# A nanobody against acyl carrier protein from Xanthocytophaga

Target sequence: MSQILQQLREILKEHFLIQSSVVQPSKTFESDLGMSSLEFTELVVYLEDTYNIQLSDMDLSRVRNVRDLIWCVEQTVK

Starting nanobody binder, numbered sequentially along the chain: QVQLQESGGGLVQAGGSLRLSCAKSGRPVSLSAMGWFRQAPGKEREFVAAIVFSGDITNYADSVKGRFTILRDKGMNTAYLQMNSLEPEDTAVYYCAARDAPTPGRPGEVFWGQGTQVTVSS

Folding the sequences together gives this model.
Amino acid sequence: MSQILQQLREILKEHFLIQSSVVQPSKTFESDLGMSSLEFTELVVYLEDTYNIQLSDMDLSRVRNVRDLIWCVEQTVK
Amino acid sequence: QVQLQESGGGLVQAGGSLRLSCAKSGRPVSLSAMGWFRQAPGKEREFVAAIVFSGDITNYADSVKGRFTILRDKGMNTAYLQMNSLEPEDTAVYYCAARDAPTPGRPGEVFWGQGTQVTVSS
């Protein structure tokens, strides 16, 4: 389990009330996790602050599921 | 200001049931989720159950699945936790949490109650 997935699960649990066990790579933020676009934007801000990074608008526009977001963070942290 | 008030806690024998309630009061906000966490003495606060209002998505900690049920009323101002088949290990302070939905220019926020004690005796 990647450290980014673990951090994402903690943020989703503490700030969005989404249990860690339902946060799996294939789950979509909107349909599976019930997040609005504004909530997704807030999640991105939490991740950017956690890793001291900025995620591009182009990369974020392609994110639909947990795997997509983890990949974006991984590429930007490099 | 938004306030959450838990009720329904107390002392119960193992195998018994309790129903916790959480009522939101104060400034009107649109809630996106409500849930329950618990903290036993000397332990970290842990997730128990939550309902995400978009799609009525419920989720539970593994330790309570099949025994606890989270419910909300249609007005989205009250959540309930039905706790059945209680075990001494369920003894904890139970906290209600609620998340308001963000609006443009105002980020969402999580509100917490003060907690209600649940004690399960053997």

Every structure and outcome here is computed, and none has been measured in a laboratory.

## Round 1: Gly108 to Asn

Changing Gly108 to Asn in the binder's CDR3 loop is predicted to be harmful. Neither this variant nor the starting design settles into a reliable placement on the target, so contacts cannot explain the difference. The starting design remains the running best.

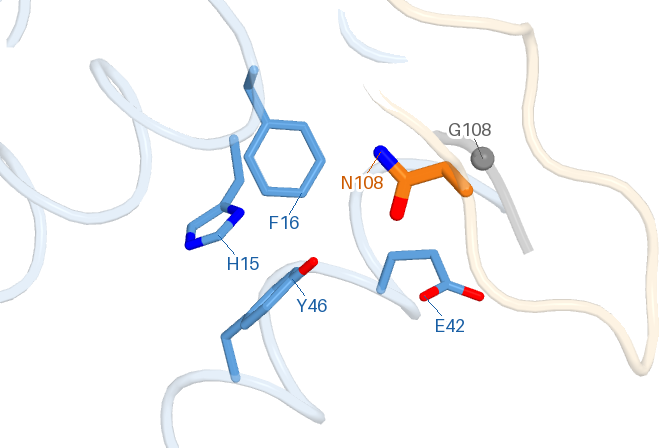
Gly108 to Asn near target His15, Phe16, Glu42 and Tyr46, with the old side chain gray, the new one orange and target residues blue. Throughout, dashed lines are the polar contacts of just the one model drawn; the description keeps to bonds found in a majority of the models.

## Round 2: Val52 to Arg

Val52 to Arg, in CDR2, is predicted to be helpful, and the variant becomes the running best. With valine there is no dependable docking arrangement. Arginine forms a salt bridge with target Glu39, hydrogen-bonds to the backbone of target Phe16 and Gly34, and rests against Ile18. Its long reach and positive, hydrogen-donating tip probably anchor the binder in a way that a short hydrocarbon cannot.

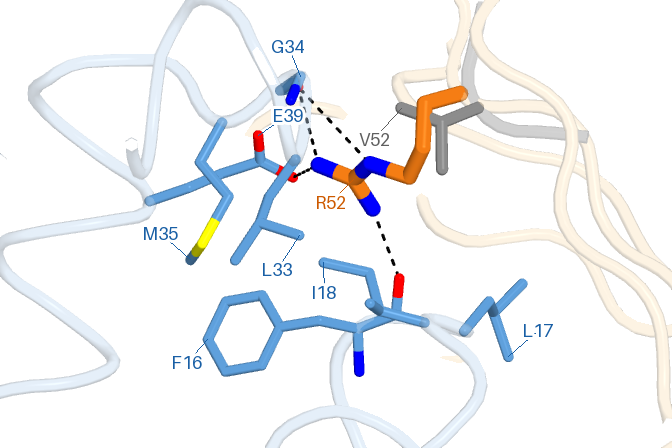
Val52 to Arg, shown with target Phe16, Ile18, Gly34, Glu39 and neighbours.

## Round 3: Gly55 to Arg and Pro102 to Ser

Together, Gly55 to Arg in CDR2 and Pro102 to Ser in CDR3 are predicted to be helpful, and both are kept. Gly55 has no lasting contact, whereas Arg55 hydrogen-bonds to the backbone of target Ser31. Pro102 lies against target Leu38, Glu39 and Glu42; serine retains the Leu38 contact and hydrogen-bonds to Glu42.

Binder Arg52 also gains a bond to the target's Leu33 backbone, while binder Ser32 loses its bond to target Glu39 and binder Asn59 leaves target Val22. Both new side chains supply hydrogen-bond donors, but the credit cannot be divided between them.

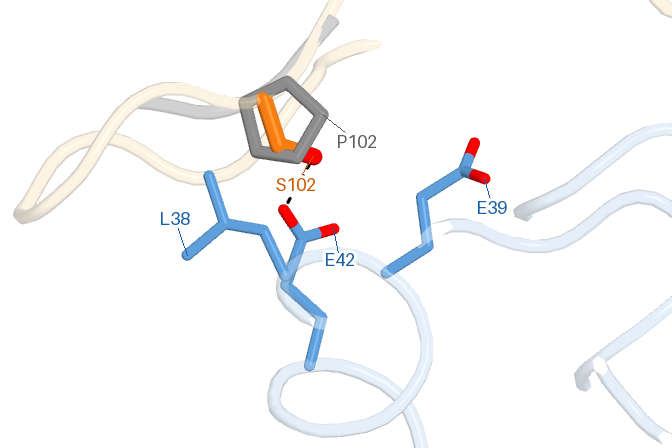
Pro102 to Ser beside target Leu38, Glu39 and Glu42.

## Round 4: Arg99 to Asn

The CDR3 mutation Arg99 to Asn is predicted to be severely harmful and is discarded. In the running best, Arg99 forms salt bridges with target Glu39 and Glu42, hydrogen-bonds to the His15 backbone and leans on Phe16. With asparagine, the binder has no reliable placement. A short, neutral amide presumably can neither span these partners nor offset their negative charge.

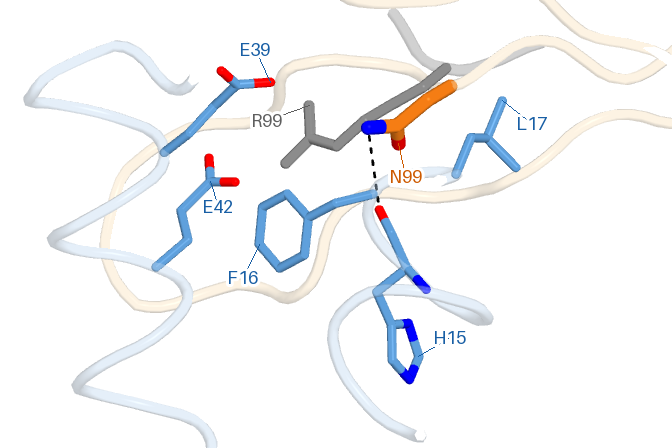
Arg99 to Asn among target His15, Phe16, Leu17, Glu39 and Glu42.

## Round 5: Ser30 to Glu

Ser30 to Glu, in CDR1, is predicted to be harmless, with no clear gain either. Neither residue keeps in touch with the target, which may be why an added negative charge matters so little here. The running best retains serine.

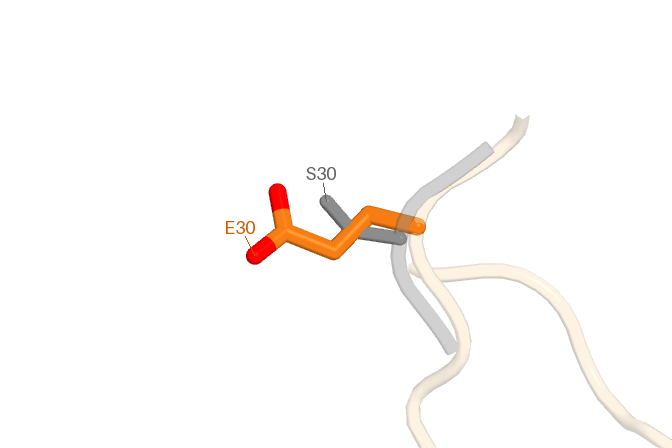
Ser30 to Glu, with no target residue close enough to draw.

## Round 6: Asn59 to Lys

Replacing Asn59 with Lys in CDR2 is predicted to be very harmful, so asparagine stays. Asn59 sits against target Gln19 and hydrogen-bonds to its backbone, while the lysine variant no longer docks convincingly. A compact amide may suit this close approach to the target's loop better than a long, charged chain.

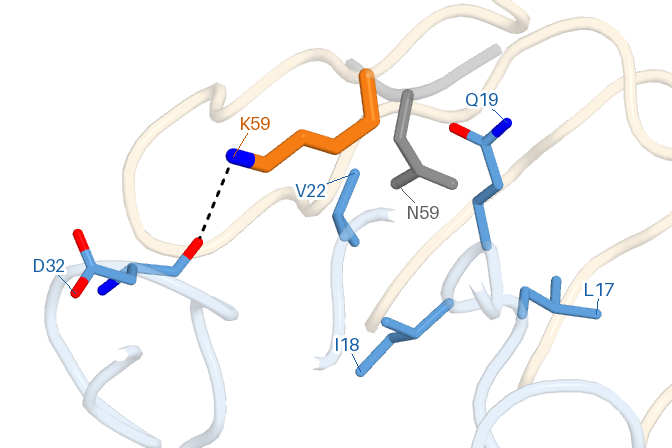
Asn59 to Lys near target Leu17, Ile18, Gln19, Val22 and Asp32.

## Round 7: Ile57 to Met and Gly105 to Tyr

Ile57 to Met in CDR2, paired with Gly105 to Tyr in CDR3, is predicted to be helpful, and both enter the running best. Isoleucine only grazes the target from Ser31 to Gly34, whereas methionine settles against Leu33 and Gly34, perhaps because its flexible, unbranched chain follows the surface better. Binder position 105 has no persistent contact before or after. The visible change is at Met57, but a contribution from Tyr105 cannot be excluded.

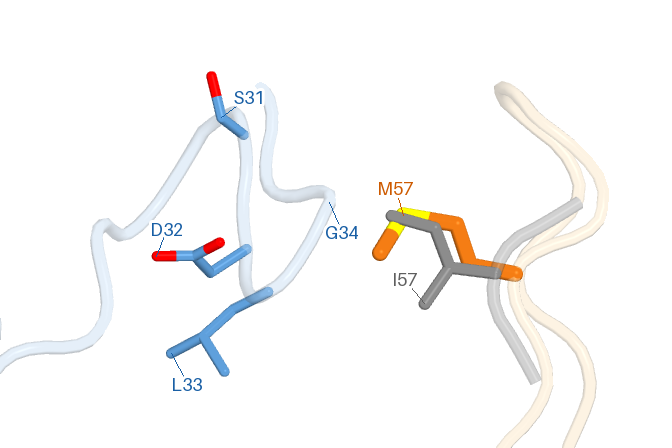
Ile57 to Met alongside target Ser31, Asp32, Leu33 and Gly34.

## Round 8: Ala33 to Leu and Ser54 to Asn

Combining Ala33 to Leu in CDR1 with Ser54 to Asn in CDR2 is predicted to be strongly harmful, and neither is kept. Beforehand, Ala33 touches target Leu17 and Ser54 brushes target Gly34; afterwards, no trustworthy arrangement emerges. The bulkier leucine could crowd Leu17, although the asparagine may share or bear the blame.

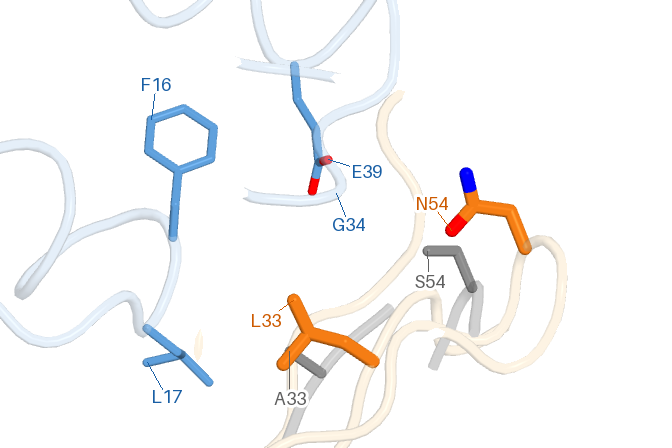
Ala33 to Leu and Ser54 to Asn, with target Phe16, Leu17, Gly34 and Glu39.

## Round 9: Ser54 to Thr

In CDR2, Ser54 to Thr is predicted to be harmless but no improvement. Serine only skims target Gly34, while threonine, with an extra methyl group, lies against it and hydrogen-bonds to its backbone. A new contact evidently need not make a better design, and the running best keeps serine.

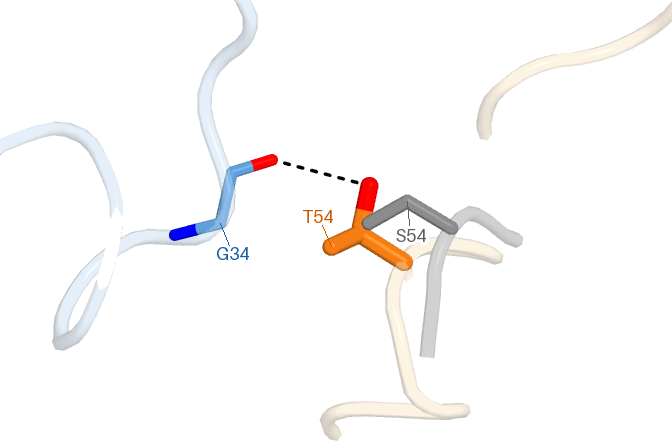
Ser54 to Thr next to target Gly34.

## Round 10: Ala50 to Met and Arg99 to Phe

Ala50 to Met in CDR2 and Arg99 to Phe in CDR3 are jointly predicted to be very harmful, and both are dropped. The binder loses its defined placement, in which Ala50 meets target Leu17 and Arg99 engages target His15, Phe16, Glu39 and Glu42. Phenylalanine offers neither charge nor side-chain hydrogen bonds, so in light of round 4, losing arginine could be enough to explain the result. The effect of Met50 alone is unknown.

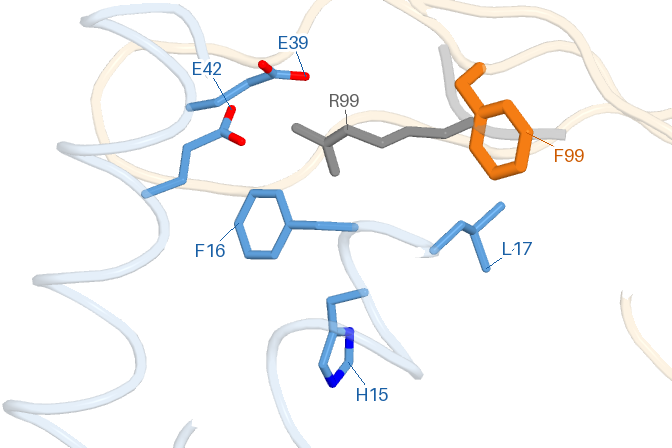
Arg99 to Phe, shown with target His15, Phe16, Leu17, Glu39 and Glu42.

## Round 11: Ser54 to Thr and Ser102 to Asp

Ser54 to Thr in CDR2, now with Ser102 to Asp in CDR3, is predicted to be harmful, leaving the running best unchanged. This time Thr54, like serine, makes only glancing contact with target Gly34. Asp102 lies against target Leu38 and Glu39, but replaces serine's hydrogen bond to Glu42 with a nearby negative charge. Since Thr54 alone is neutral, repulsion between the carboxylates is the likely cause.

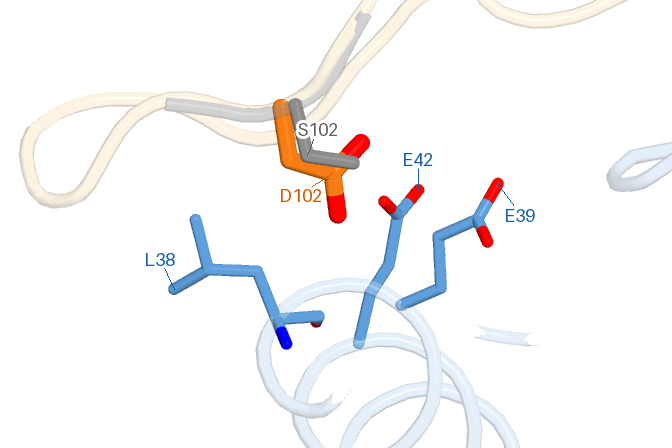
Ser102 to Asp beside target Leu38, Glu39 and Glu42.

## Round 12: Glu109 to His

The prediction for Glu109 to His, in CDR3, is harmless, with essentially no change, and glutamate stays. Neither side chain engages the target consistently. Binder Arg52 loses its hydrogen bond to the target's Leu33 backbone, which suggests that this bond is dispensable.

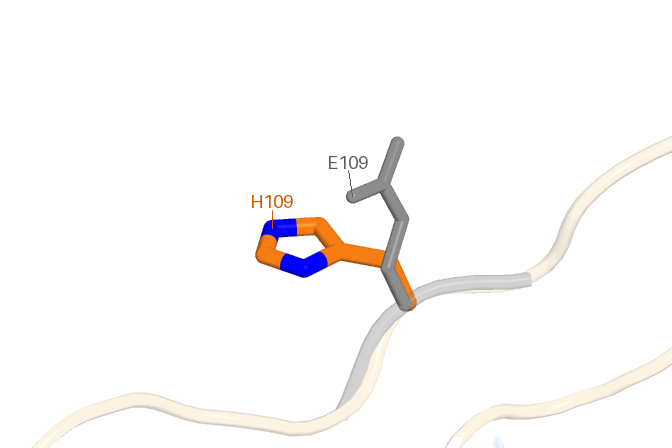
Glu109 to His, with no target residue within drawing range.

## Round 13: Met57 to Arg and Pro104 to Ile

Met57 to Arg in CDR2 together with Pro104 to Ile in CDR3 is predicted to be harmful, and the pair is set aside. Arg57 trades methionine's contact with target Leu33 and Gly34 for hydrogen bonds to the backbone of Ser31 and Asp32. Binder position 104 touches target Leu38 either way.

Meanwhile, binder Arg55 loses its bonds to the backbone of target Glu30 and Ser31, and binder Arg52 its bond to Leu33. Arg57 may be competing with Arg55 for the same stretch of backbone, though removing proline could also alter CDR3.

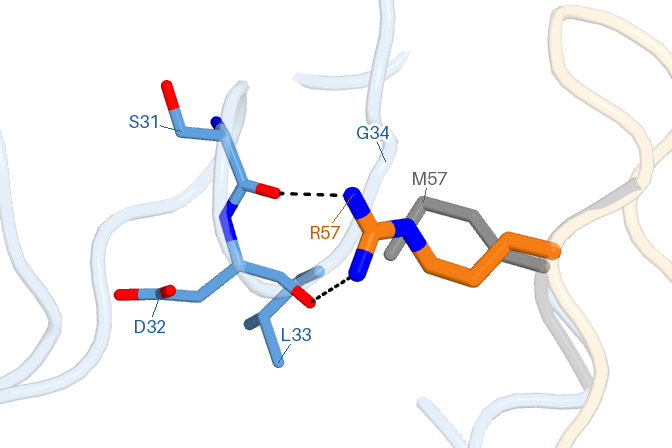
Met57 to Arg alongside target Ser31, Asp32, Leu33 and Gly34.

## Round 14: Asn59 to Arg

Asn59 to Arg, in CDR2, is predicted to be harmful and is not adopted. The side chain abandons target Gln19 to touch Val22 and hydrogen-bond to the Asp32 backbone. The backbone of binder Tyr60 picks up a bond to Gln19, and binder Arg99 presses against target Glu39. However, binder Ala33 and Ala50 lose target Leu17, and framework Phe47 loses target Lys13. As with lysine, a long, positive side chain seems to fit poorly, here apparently shifting the binder away from useful packing.

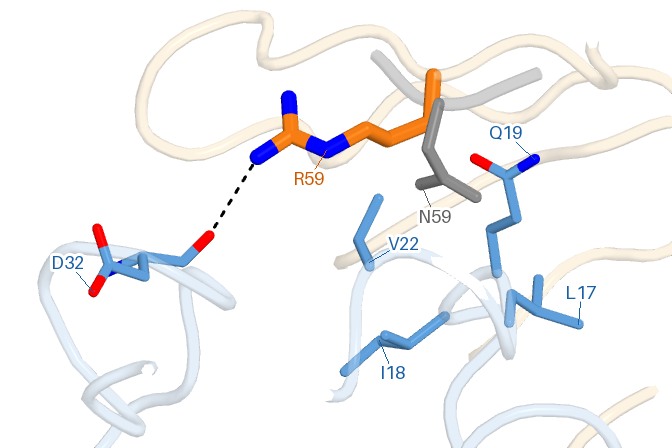
Asn59 to Arg near target Leu17, Ile18, Gln19, Val22 and Asp32.

## Round 15: Asp100 to Pro

Changing Asp100 to Pro in CDR3 is predicted to be helpful, and proline joins the running best. Neither residue holds a contact with the target, so the effect appears indirect. Binder Arg52, Arg99 and Ser102 gain packing against target Gly34, Leu17 and Glu39, respectively. Binder Ala33 leaves Leu17, Pro104 leaves Leu38, and Arg52 gives up its bond to Leu33. Proline may stiffen the loop beside Arg99, and removing a negative charge may suit this acidic surface, but the contacts do not settle the reason.

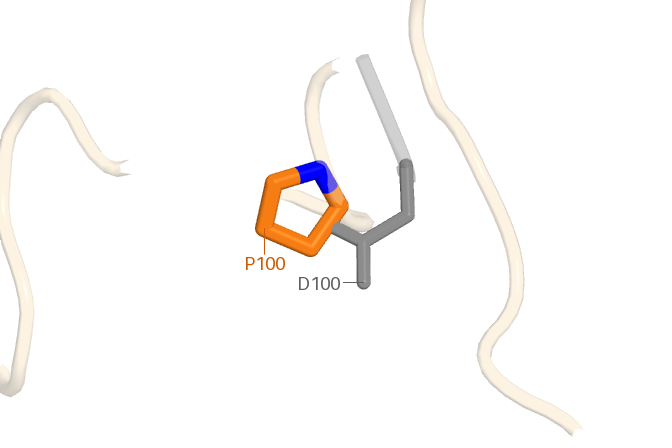
Asp100 to Pro, with no target residue near enough to show.

## Round 16: Arg52 to Asn

Arg52 to Asn, in CDR2, is predicted to be severely harmful, so arginine is retained. Asparagine preserves the hydrogen bond to the target's Gly34 backbone, but loses the Glu39 salt bridge, the bond to Phe16 and the packing against Ile18 and Gly34. Binder Ser102 also slips off Glu39, and a new contact between binder Val110 and target Leu17 does not compensate. As the comparison with valine also suggests, this position seems to need arginine's reach and charge.

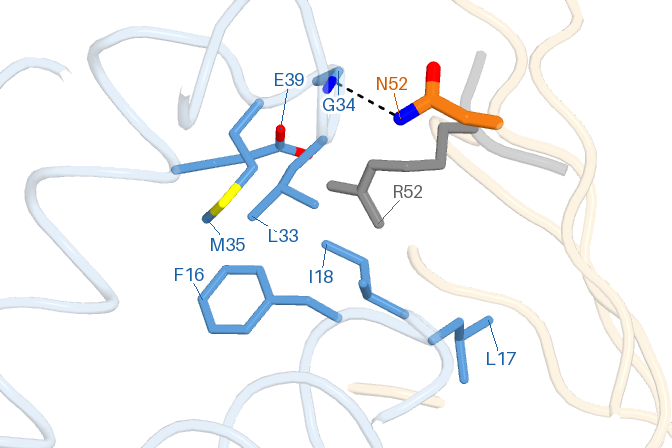
Arg52 to Asn, shown with target Phe16, Ile18, Gly34, Glu39 and neighbours.

## The best design and what the target favors

The best design comes from round 15 and carries Val52 to Arg, Gly55 to Arg, Ile57 to Met, Asp100 to Pro, Pro102 to Ser and Gly105 to Tyr. It is predicted to be far better than the start, with moderate confidence in its interface.

Final sequence: QVQLQESGGGLVQAGGSLRLSCAKSGRPVSLSAMGWFRQAPGKEREFVAAIRFSRDMTNYADSVKGRFTILRDKGMNTAYLQMNSLEPEDTAVYYCAARPASTPYRPGEVFWGQGTQVTVSS

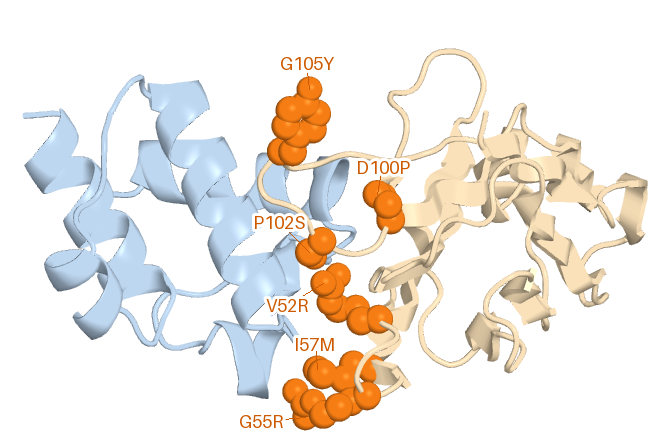
The whole final complex, with the target pale blue, the binder pale orange and side chains that differ from the start as orange spheres.

Above all, the predictions favor arginine at binder positions 52 and 99. These pair with target Glu39 and, for Arg99, Glu42, while also hydrogen-bonding to the target's backbone. Binder Asn59 holds target Gln19, and its compact amide is preferred to lysine or arginine. Ser102, bonding to target Glu42, Arg55, bonding to the Glu30 and Ser31 backbone, and Met57, resting on Gly34, are also favored, though each arrived in a paired mutation. Pro100 seems to help indirectly.

The modelled hydrophobic contacts centre on target Leu17, met by binder Phe37, Phe47, Ala50 and Ala97. Binder Arg45 pairs with target Glu14, Pro107 lies against target Glu42, Val45 and Tyr46, and the backbone of binder Gly108 bonds to target His15 and Glu42.

The predictions argue against replacing either central arginine with a neutral residue, placing a negative charge at position 102, or putting a long, positive side chain at 59. With less certainty, they also disfavor an arginine at 57 beside Arg55 and added bulk at 33 or 50, near target Leu17.